Design review of a minibinder against a Comamonadaceae response regulator

A methionine on one of the target's helices sits in the middle of this site, with a second methionine and several leucines beside it and acidic residues toward the edges. The target is a response regulator from Comamonadaceae, possibly a single domain of the protein, and a 67-residue minibinder lies against it using its second and third helices. All the complexes here are models, and the binding outcomes drawn from them are predictions, not measurements.

Target sequence: MANAVSRDALNILIVDDNTDAAHMLSMLLELEGHSTVVAHDGLDALEAASAARFDAVLLDLGMPVMDGFQVAAALRELDPAPALIACTAWSDPQTRRRTESLGFRAHLVKPVGLRSLQHALGAVAAGKDTAH

Starting binder sequence: MPRRTEAERQLEAQVEELEESGDPIARIRAFLDRVESDPEISEDLLNFAYRLLIRLLRRIRRRRRRR

Structure prediction before any mutation:
């Protein structure tokens, strides 16, 4: 029972131009007690993050209009900045190293393994509990 | 005029079976892992699967809130 992280509801922003995938993920996360907002491009994501605080952002790096790394840079300027979790079709080692070096908490390969996502979100929630 | 392909009909049947299971959330997770990792499933077919799952998840959520 790794229960220390499962009780903390998070406010999560899901950024993905694939509308159906994003809504499916939103539904699953809400069944687990999280609150979610979906944005389908980088401008909508930045607008949402300006209007509300998020504990985590699930960010598609491969969006066709705006580079996900550009969105990440803007989100990191927020105070407090949300935890960034990459959710991308790209699985190559160079992309993984890039997300790690830029401070993403996790790099999840689409299609997203839900166990991996739950693990990454649990780590975000645990980080909130250690604040003093 | 729109026709369901054989692949789409197979996904519909598989998703219907998920709803009938005793633990549909766990089965949905396993189904999703399988479908998303299948290189023979096109992007359009995958999006179709997502839409089926969204409808199923809405029904599950409604059942949990009704008493």
């Amino acid at each position: 029972m790794a229960n220390a992280v499962s009780r903390d509801a998070l406010n999560i922003l899901i950024v993905d131009d694939n509308t159906d995938a994003a809504h499916m993920l939103s539904m699953l996360l809400e069944l687990e007690g999280h609150s979610t907002v979906v944005a389908h491009d980088g401008l909508d994501a930045l607008e949402a993050a300006s209007a509300a605080r998020f504990d985590a952002v699930l960010l598609d790096l491969g969006m066709p209009v705006m580079d996900g790394f550009q969105v990440a840079a803007a989100l990191r300027e927020l105070d407090p900045a949300p935890a960034l979790i990459a959710c991308t079709a790209w699985s190559d080692p160079q992309t993984r190293r890039r997300t790690e070096s830029l401070g993403f908490r996790a790099h999840l390969v689409k299609p997203v393994g839900l166990r991996s996502l739950q693990h990454a979100l649990g780590a975000v929630a645990a980080g909130k509990d250690t604040a003093h | 005029m729109p026709r369901r392909t054989e692949a789409e009909r197979q996904l519909e049947a598989q998703v219907e079976e998920l709803e009938e299971s005793g633990d549909p959330i766990a089965r949905i997770r396993a189904f999703l892992d399988r479908v998303e990792s299948d290189p023979e499933i096109s992007e359009d077919l995958l999006n179709f699967a997502y839409r089926l799952l969204i409808r199923l998840l809405r029904r599950i959520r409604r059942r949990r809130r009704r008493r």

The central methionine is target Met24, which the binder meets with Leu32, Tyr50 and Ile54. Binder Arg29 and Arg51 form salt bridges with target Glu32 and Asp20, respectively. Each mutant is made from, and compared with, the template, meaning the best design up to that point. Replacements are always in the binder.

The first mutant carries p.Leu53Ala in helix 3, where the leucine only grazes target Met24. The replacement is predicted to destabilize the complex, and the template stays. The mutant has no reliable placement on the target. So light a contact hardly explains the loss, though the leucine may also support the binder's own packing.

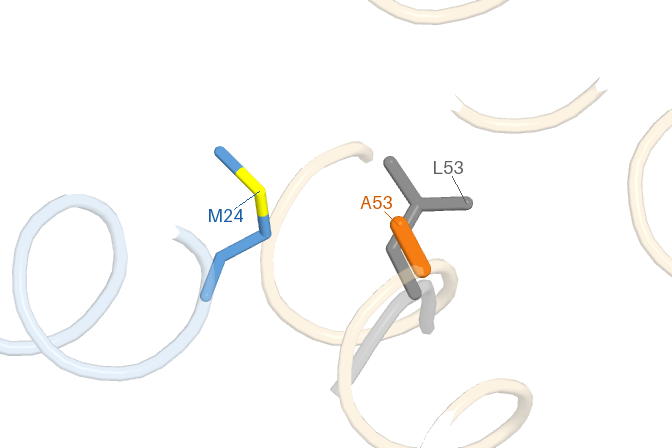
The p.Leu53Ala replacement is overlaid on the template's pose near target Met24, with the old side chain gray, the new one orange and target residues blue. Only one of the repeated predictions is pictured each time, with dashes for its possible hydrogen bonds; the text follows the consensus of the predictions, so the two can differ.

Further along helix 3, p.Arg58Val replaces an arginine that rests against target Met27. The predicted outcome for engagement of the target is a loss, so arginine stays. No dependable pose emerges. Valine is short and branches close to the backbone, so it may both fall short of the methionine and suit the helix less well.

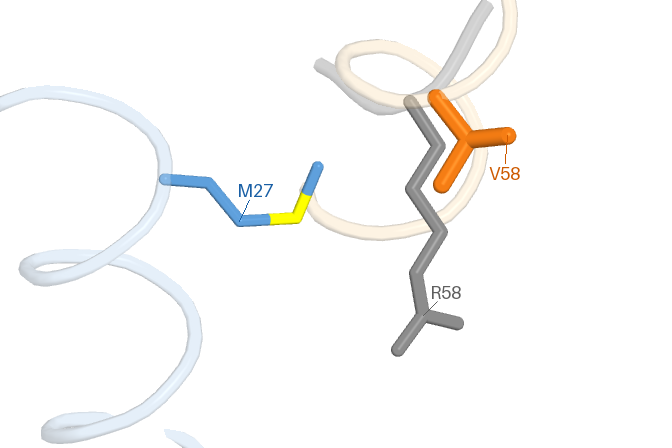
The p.Arg58Val replacement is shown with target Met27.

Next, p.Tyr50Ile is examined at a helix 3 position whose ring lies across target Asp20, Ala21 and Met24. Predicted binding is diminished, and the template is unchanged. The mutant's position on the target is uncertain. Isoleucine probably lacks the reach for this partly polar patch, and it has no polar tip to offer.

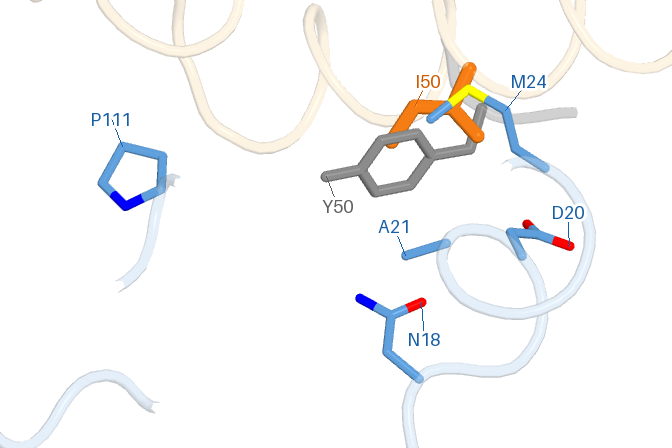
The p.Tyr50Ile replacement is shown with target Asn18, Asp20, Ala21, Met24 and Pro111.

With p.Arg58Glu, the side chain resting on target Met27 reverses its charge. Binding holds about steady, per model, and the replacement is not adopted. Glutamate also lies against Met27, and binder Ile28 picks up a contact with target Leu28. Arginine and glutamate both begin with an unbranched run of methylene groups, which suggests that this stem matters more than the charge at its end.

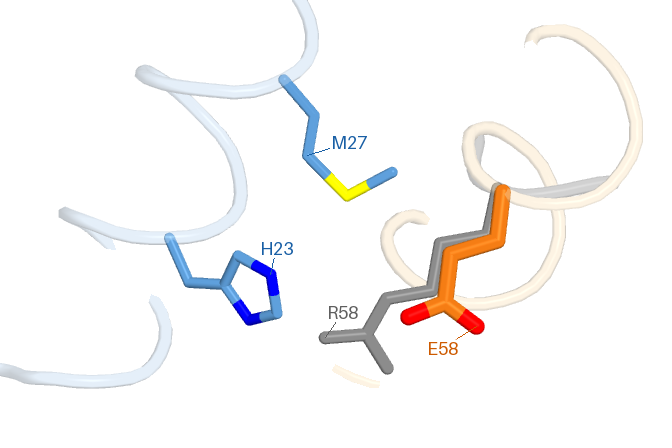
The p.Arg58Glu replacement is shown with target His23 and Met27.

The p.Arg61Trp mutant alters a helix 3 arginine that forms a salt bridge with target Glu30 and leans on target Leu31. The predicted verdict is an impaired binder, which is set aside. Its pose cannot be trusted. Tryptophan cannot make the ion pair, and its rigid rings may fit this edge of the site less easily than a flexible chain.

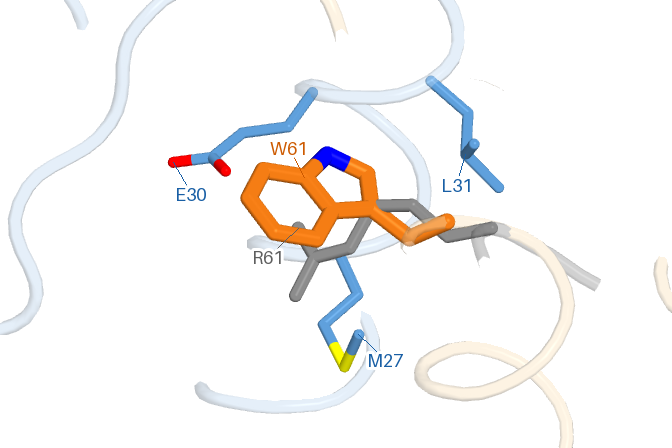
The p.Arg61Trp replacement is shown with target Met27, Glu30 and Leu31.

In p.Tyr50Trp, a larger aromatic group takes over from the ring covering target Asp20, Ala21 and Met24. This destabilizes the modelled complex, so tyrosine remains. The mutant finds no convincing pose. Aromatic character alone is evidently insufficient, and the broad indole may crowd the patch.

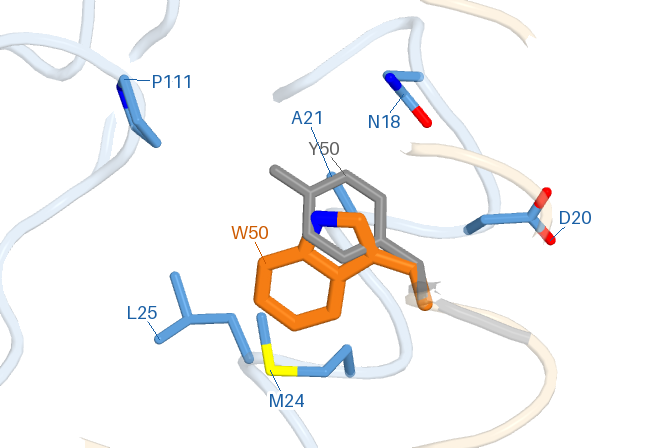
The p.Tyr50Trp replacement is overlaid on the template's pose among target Asn18, Asp20, Ala21, Met24, Leu25 and Pro111.

The p.Tyr50Arg mutant puts a long, charged chain in place of the same ring over target Asp20, Ala21 and Met24. The outcome for predicted engagement is essentially no change, and the template stands. Arginine keeps Asp20 and Ala21 but gives up Met24, which binder Leu57 now reaches, while binder Glu43 gains a hydrogen bond to target Asn18. Like tyrosine, arginine is long and ends in a polar group, and it can bend where tryptophan cannot. That may explain why it is tolerated, although the new contacts elsewhere could also be compensating.

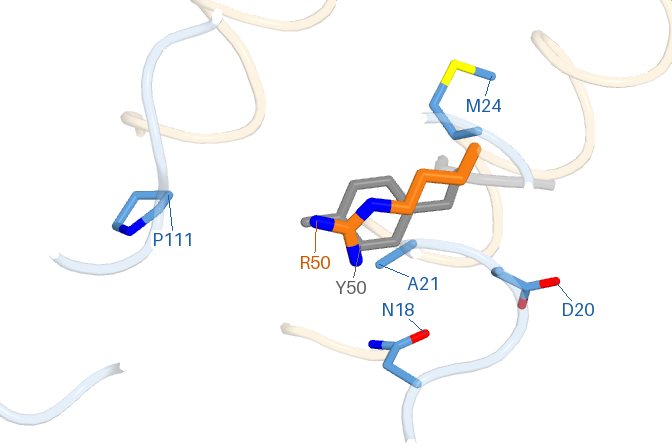
The p.Tyr50Arg replacement is shown with target Asn18, Asp20, Ala21, Met24 and Pro111.

In helix 2, p.Glu36Ile is examined where the glutamate sits against Pro111 in a target loop. Predicted binding is greatly enhanced, and this mutant becomes the template. Isoleucine keeps the Pro111 contact, and binder Leu57 gains one with target Met24. A proline ring presents hydrocarbon and has no hydrogen bond to donate, so a carboxylate pressed against it loses water with little in return. Isoleucine probably removes that cost while covering the same surface.

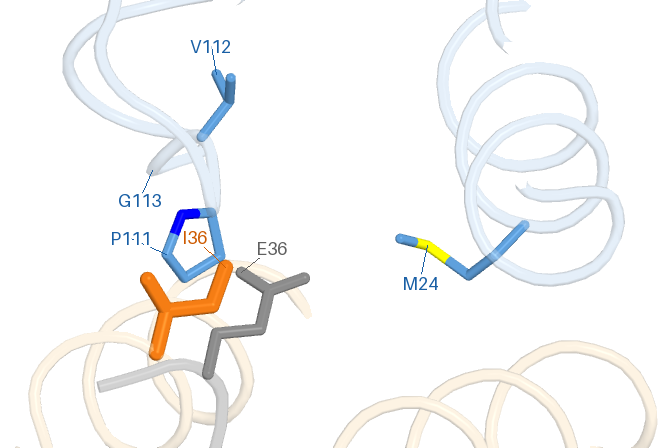
The p.Glu36Ile replacement is shown with target Met24, Pro111, Val112 and Gly113.

On the Ile36 template, p.Arg58Glu is tried again, with the arginine still lying on target Met27. Modelled binding stays roughly level, and arginine is retained. Glutamate once more preserves the Met27 contact, which supports the inference that the sign of the charge matters little here.

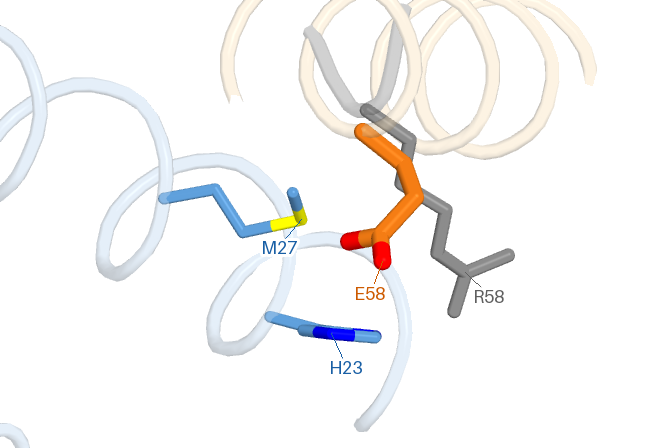
The p.Arg58Glu replacement is shown with target His23 and Met27.

The p.Arg61Asn mutant shortens an arginine that, in this template, only brushes target Met27, Glu30 and Leu31. The predicted verdict is a severely impaired binder, and it is not carried forward. No reliable pose is found. Such faint contacts do not account for the size of the loss. Asparagine and tryptophan both remove a positive charge near target Glu30 and a flexible chain that favors helix, and either property could matter.

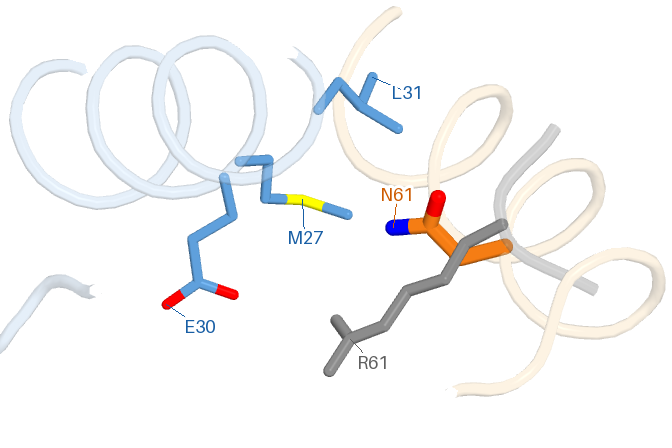
The p.Arg61Asn replacement is shown with target Met27, Glu30 and Leu31.

In the loop between binder helices 2 and 3, p.Pro39Gly replaces a proline with no consistent target contact. It is predicted to stabilize the complex and joins Ile36 in the template. Glycine makes no lasting contact either, but binder Arg29 now also rests on target Leu28. The effect is presumably indirect: a more flexible loop may let the helices settle better onto the site, though the contacts do not establish this.

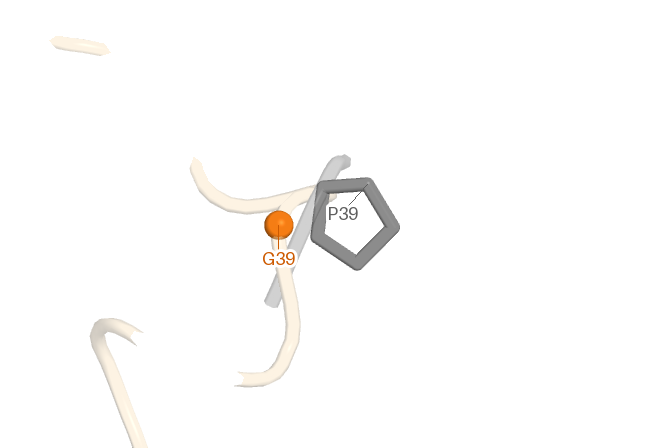
The p.Pro39Gly replacement is shown with no target residue near enough to draw.

On the template with Ile36 and Gly39, p.Arg58Val again replaces the arginine lying against target Met27. The outcome for engagement is a large predicted loss, and the template is kept. The mutant again lacks a credible pose. With glutamate tolerated and valine disfavored in different backgrounds, a long, unbranched stem looks like the relevant feature.

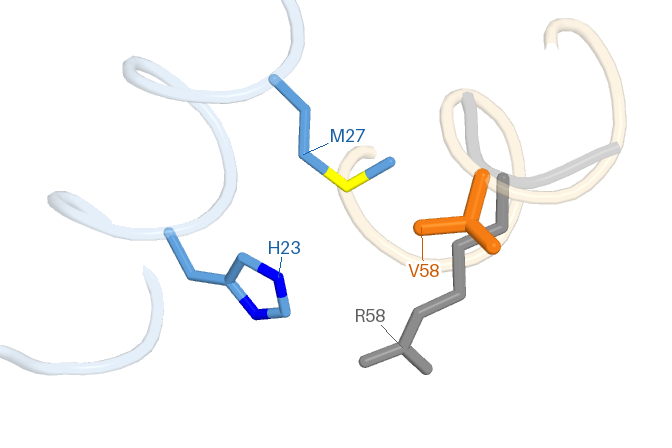
The p.Arg58Val replacement is overlaid on the template's pose beside target His23 and Met27.

Here p.Asp33Leu is examined in helix 2. The aspartate sits against target Gly113 and Leu114 and hydrogen bonds to the backbone of Leu114 and Arg115. Binding is predicted to be greatly diminished, so aspartate stays. The mutant cannot be placed with confidence. A short carboxylate is well suited to accepting hydrogen bonds from exposed backbone amides at the start of a helix, and leucine would probably cover those groups without satisfying them.

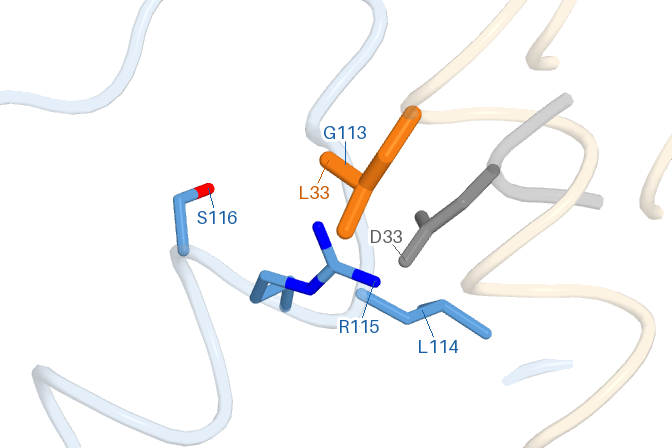
The p.Asp33Leu replacement is overlaid on the template's pose beside target Gly113, Leu114, Arg115 and Ser116.

The p.Leu46Val mutant trims a helix 3 leucine that, like Ile36, touches target Pro111. Binding drops sharply, per model, and leucine is retained. No well-defined complex results. Valine is also nonpolar, so the likely difficulty is its shorter reach toward the proline, perhaps together with its weaker preference for a helix.

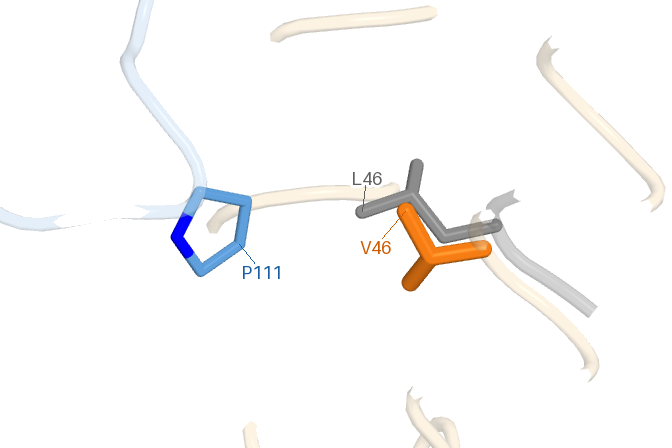
The p.Leu46Val replacement is shown with target Pro111.

The p.Leu57Phe mutant enlarges a helix 3 leucine nestled among target Met24, Met27, Leu28 and Leu31. The verdict is a much poorer binder in prediction, and the template does not change. The mutant's placement is unreliable. Leucine seems to fill this hydrophobic space already, leaving little room for a wider, flat ring.

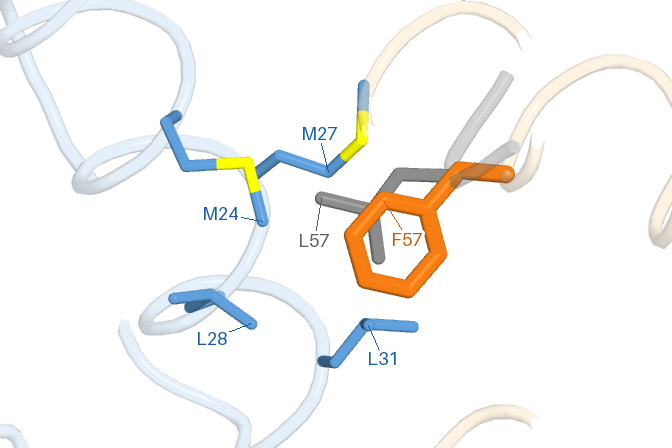
The p.Leu57Phe replacement is shown with target Met24, Met27, Leu28 and Leu31.

The p.Leu53Ala replacement returns on the current template, where the leucine now sits firmly against target Met24. It leaves the predicted complex about as stable as before and is not adopted. Alanine only skims Met24, binder Leu57 loses that methionine, and binder Ile25 loses target Leu28. Meanwhile binder Ile36 extends to target Val112 and Gly113, and binder Asn47 comes against target Asp20. These gains may offset the losses. Since the same replacement is unfavorable in the starting design, its cost appears to depend on the rest of the interface.

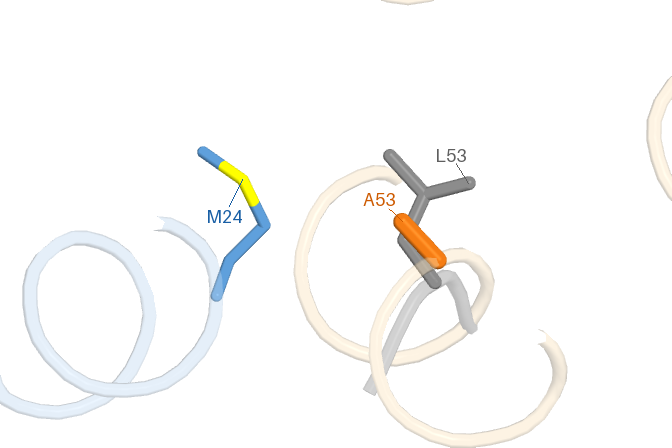
The p.Leu53Ala replacement is shown with target Met24.

The best design overall carries p.Glu36Ile and p.Pro39Gly. It is predicted to bind far better than the starting design, and its interface is modelled with confidence.

Final binder sequence: MPRRTEAERQLEAQVEELEESGDPIARIRAFLDRVISDGEISEDLLNFAYRLLIRLLRRIRRRRRRR

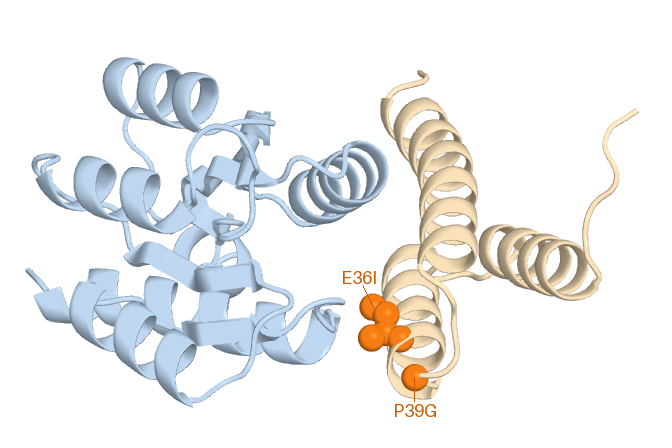
The whole final complex is shown with the target pale blue, the binder pale orange and the side chains that differ from the start as orange spheres.

On this target, the predictions favor closely fitted aliphatic side chains over the nonpolar surfaces. Binder Leu57 occupies the patch formed by target Met24, Met27, Leu28 and Leu31, with binder Ile25, Leu32, Leu53, Ile54 and Ile60 around it. Of these neighbors only Leu53 is tested, and it tolerates alanine only in the improved background. Target Pro111 is best served by isoleucine at binder position 36 and leucine at 46, and glycine is preferred to proline at 39 in the connecting loop.

Around that core, the predictions favor binder Asp33 against the backbone of target Leu114 and Arg115, tyrosine or arginine at 50, an unbranched arginine or glutamate at 58, and arginine at 61. The modelled salt bridges from binder Arg29 to target Glu32 and from binder Arg51 to target Asp20 persist, as does the hydrogen bond from binder Asn47 to target Asn18, but these positions are not varied. The predictions argue against a carboxylate at 36, a hydrophobic residue at 33, larger rings at 50, 57 or 61, asparagine at 61, and short side chains branched near the backbone at 46, 50 or 58.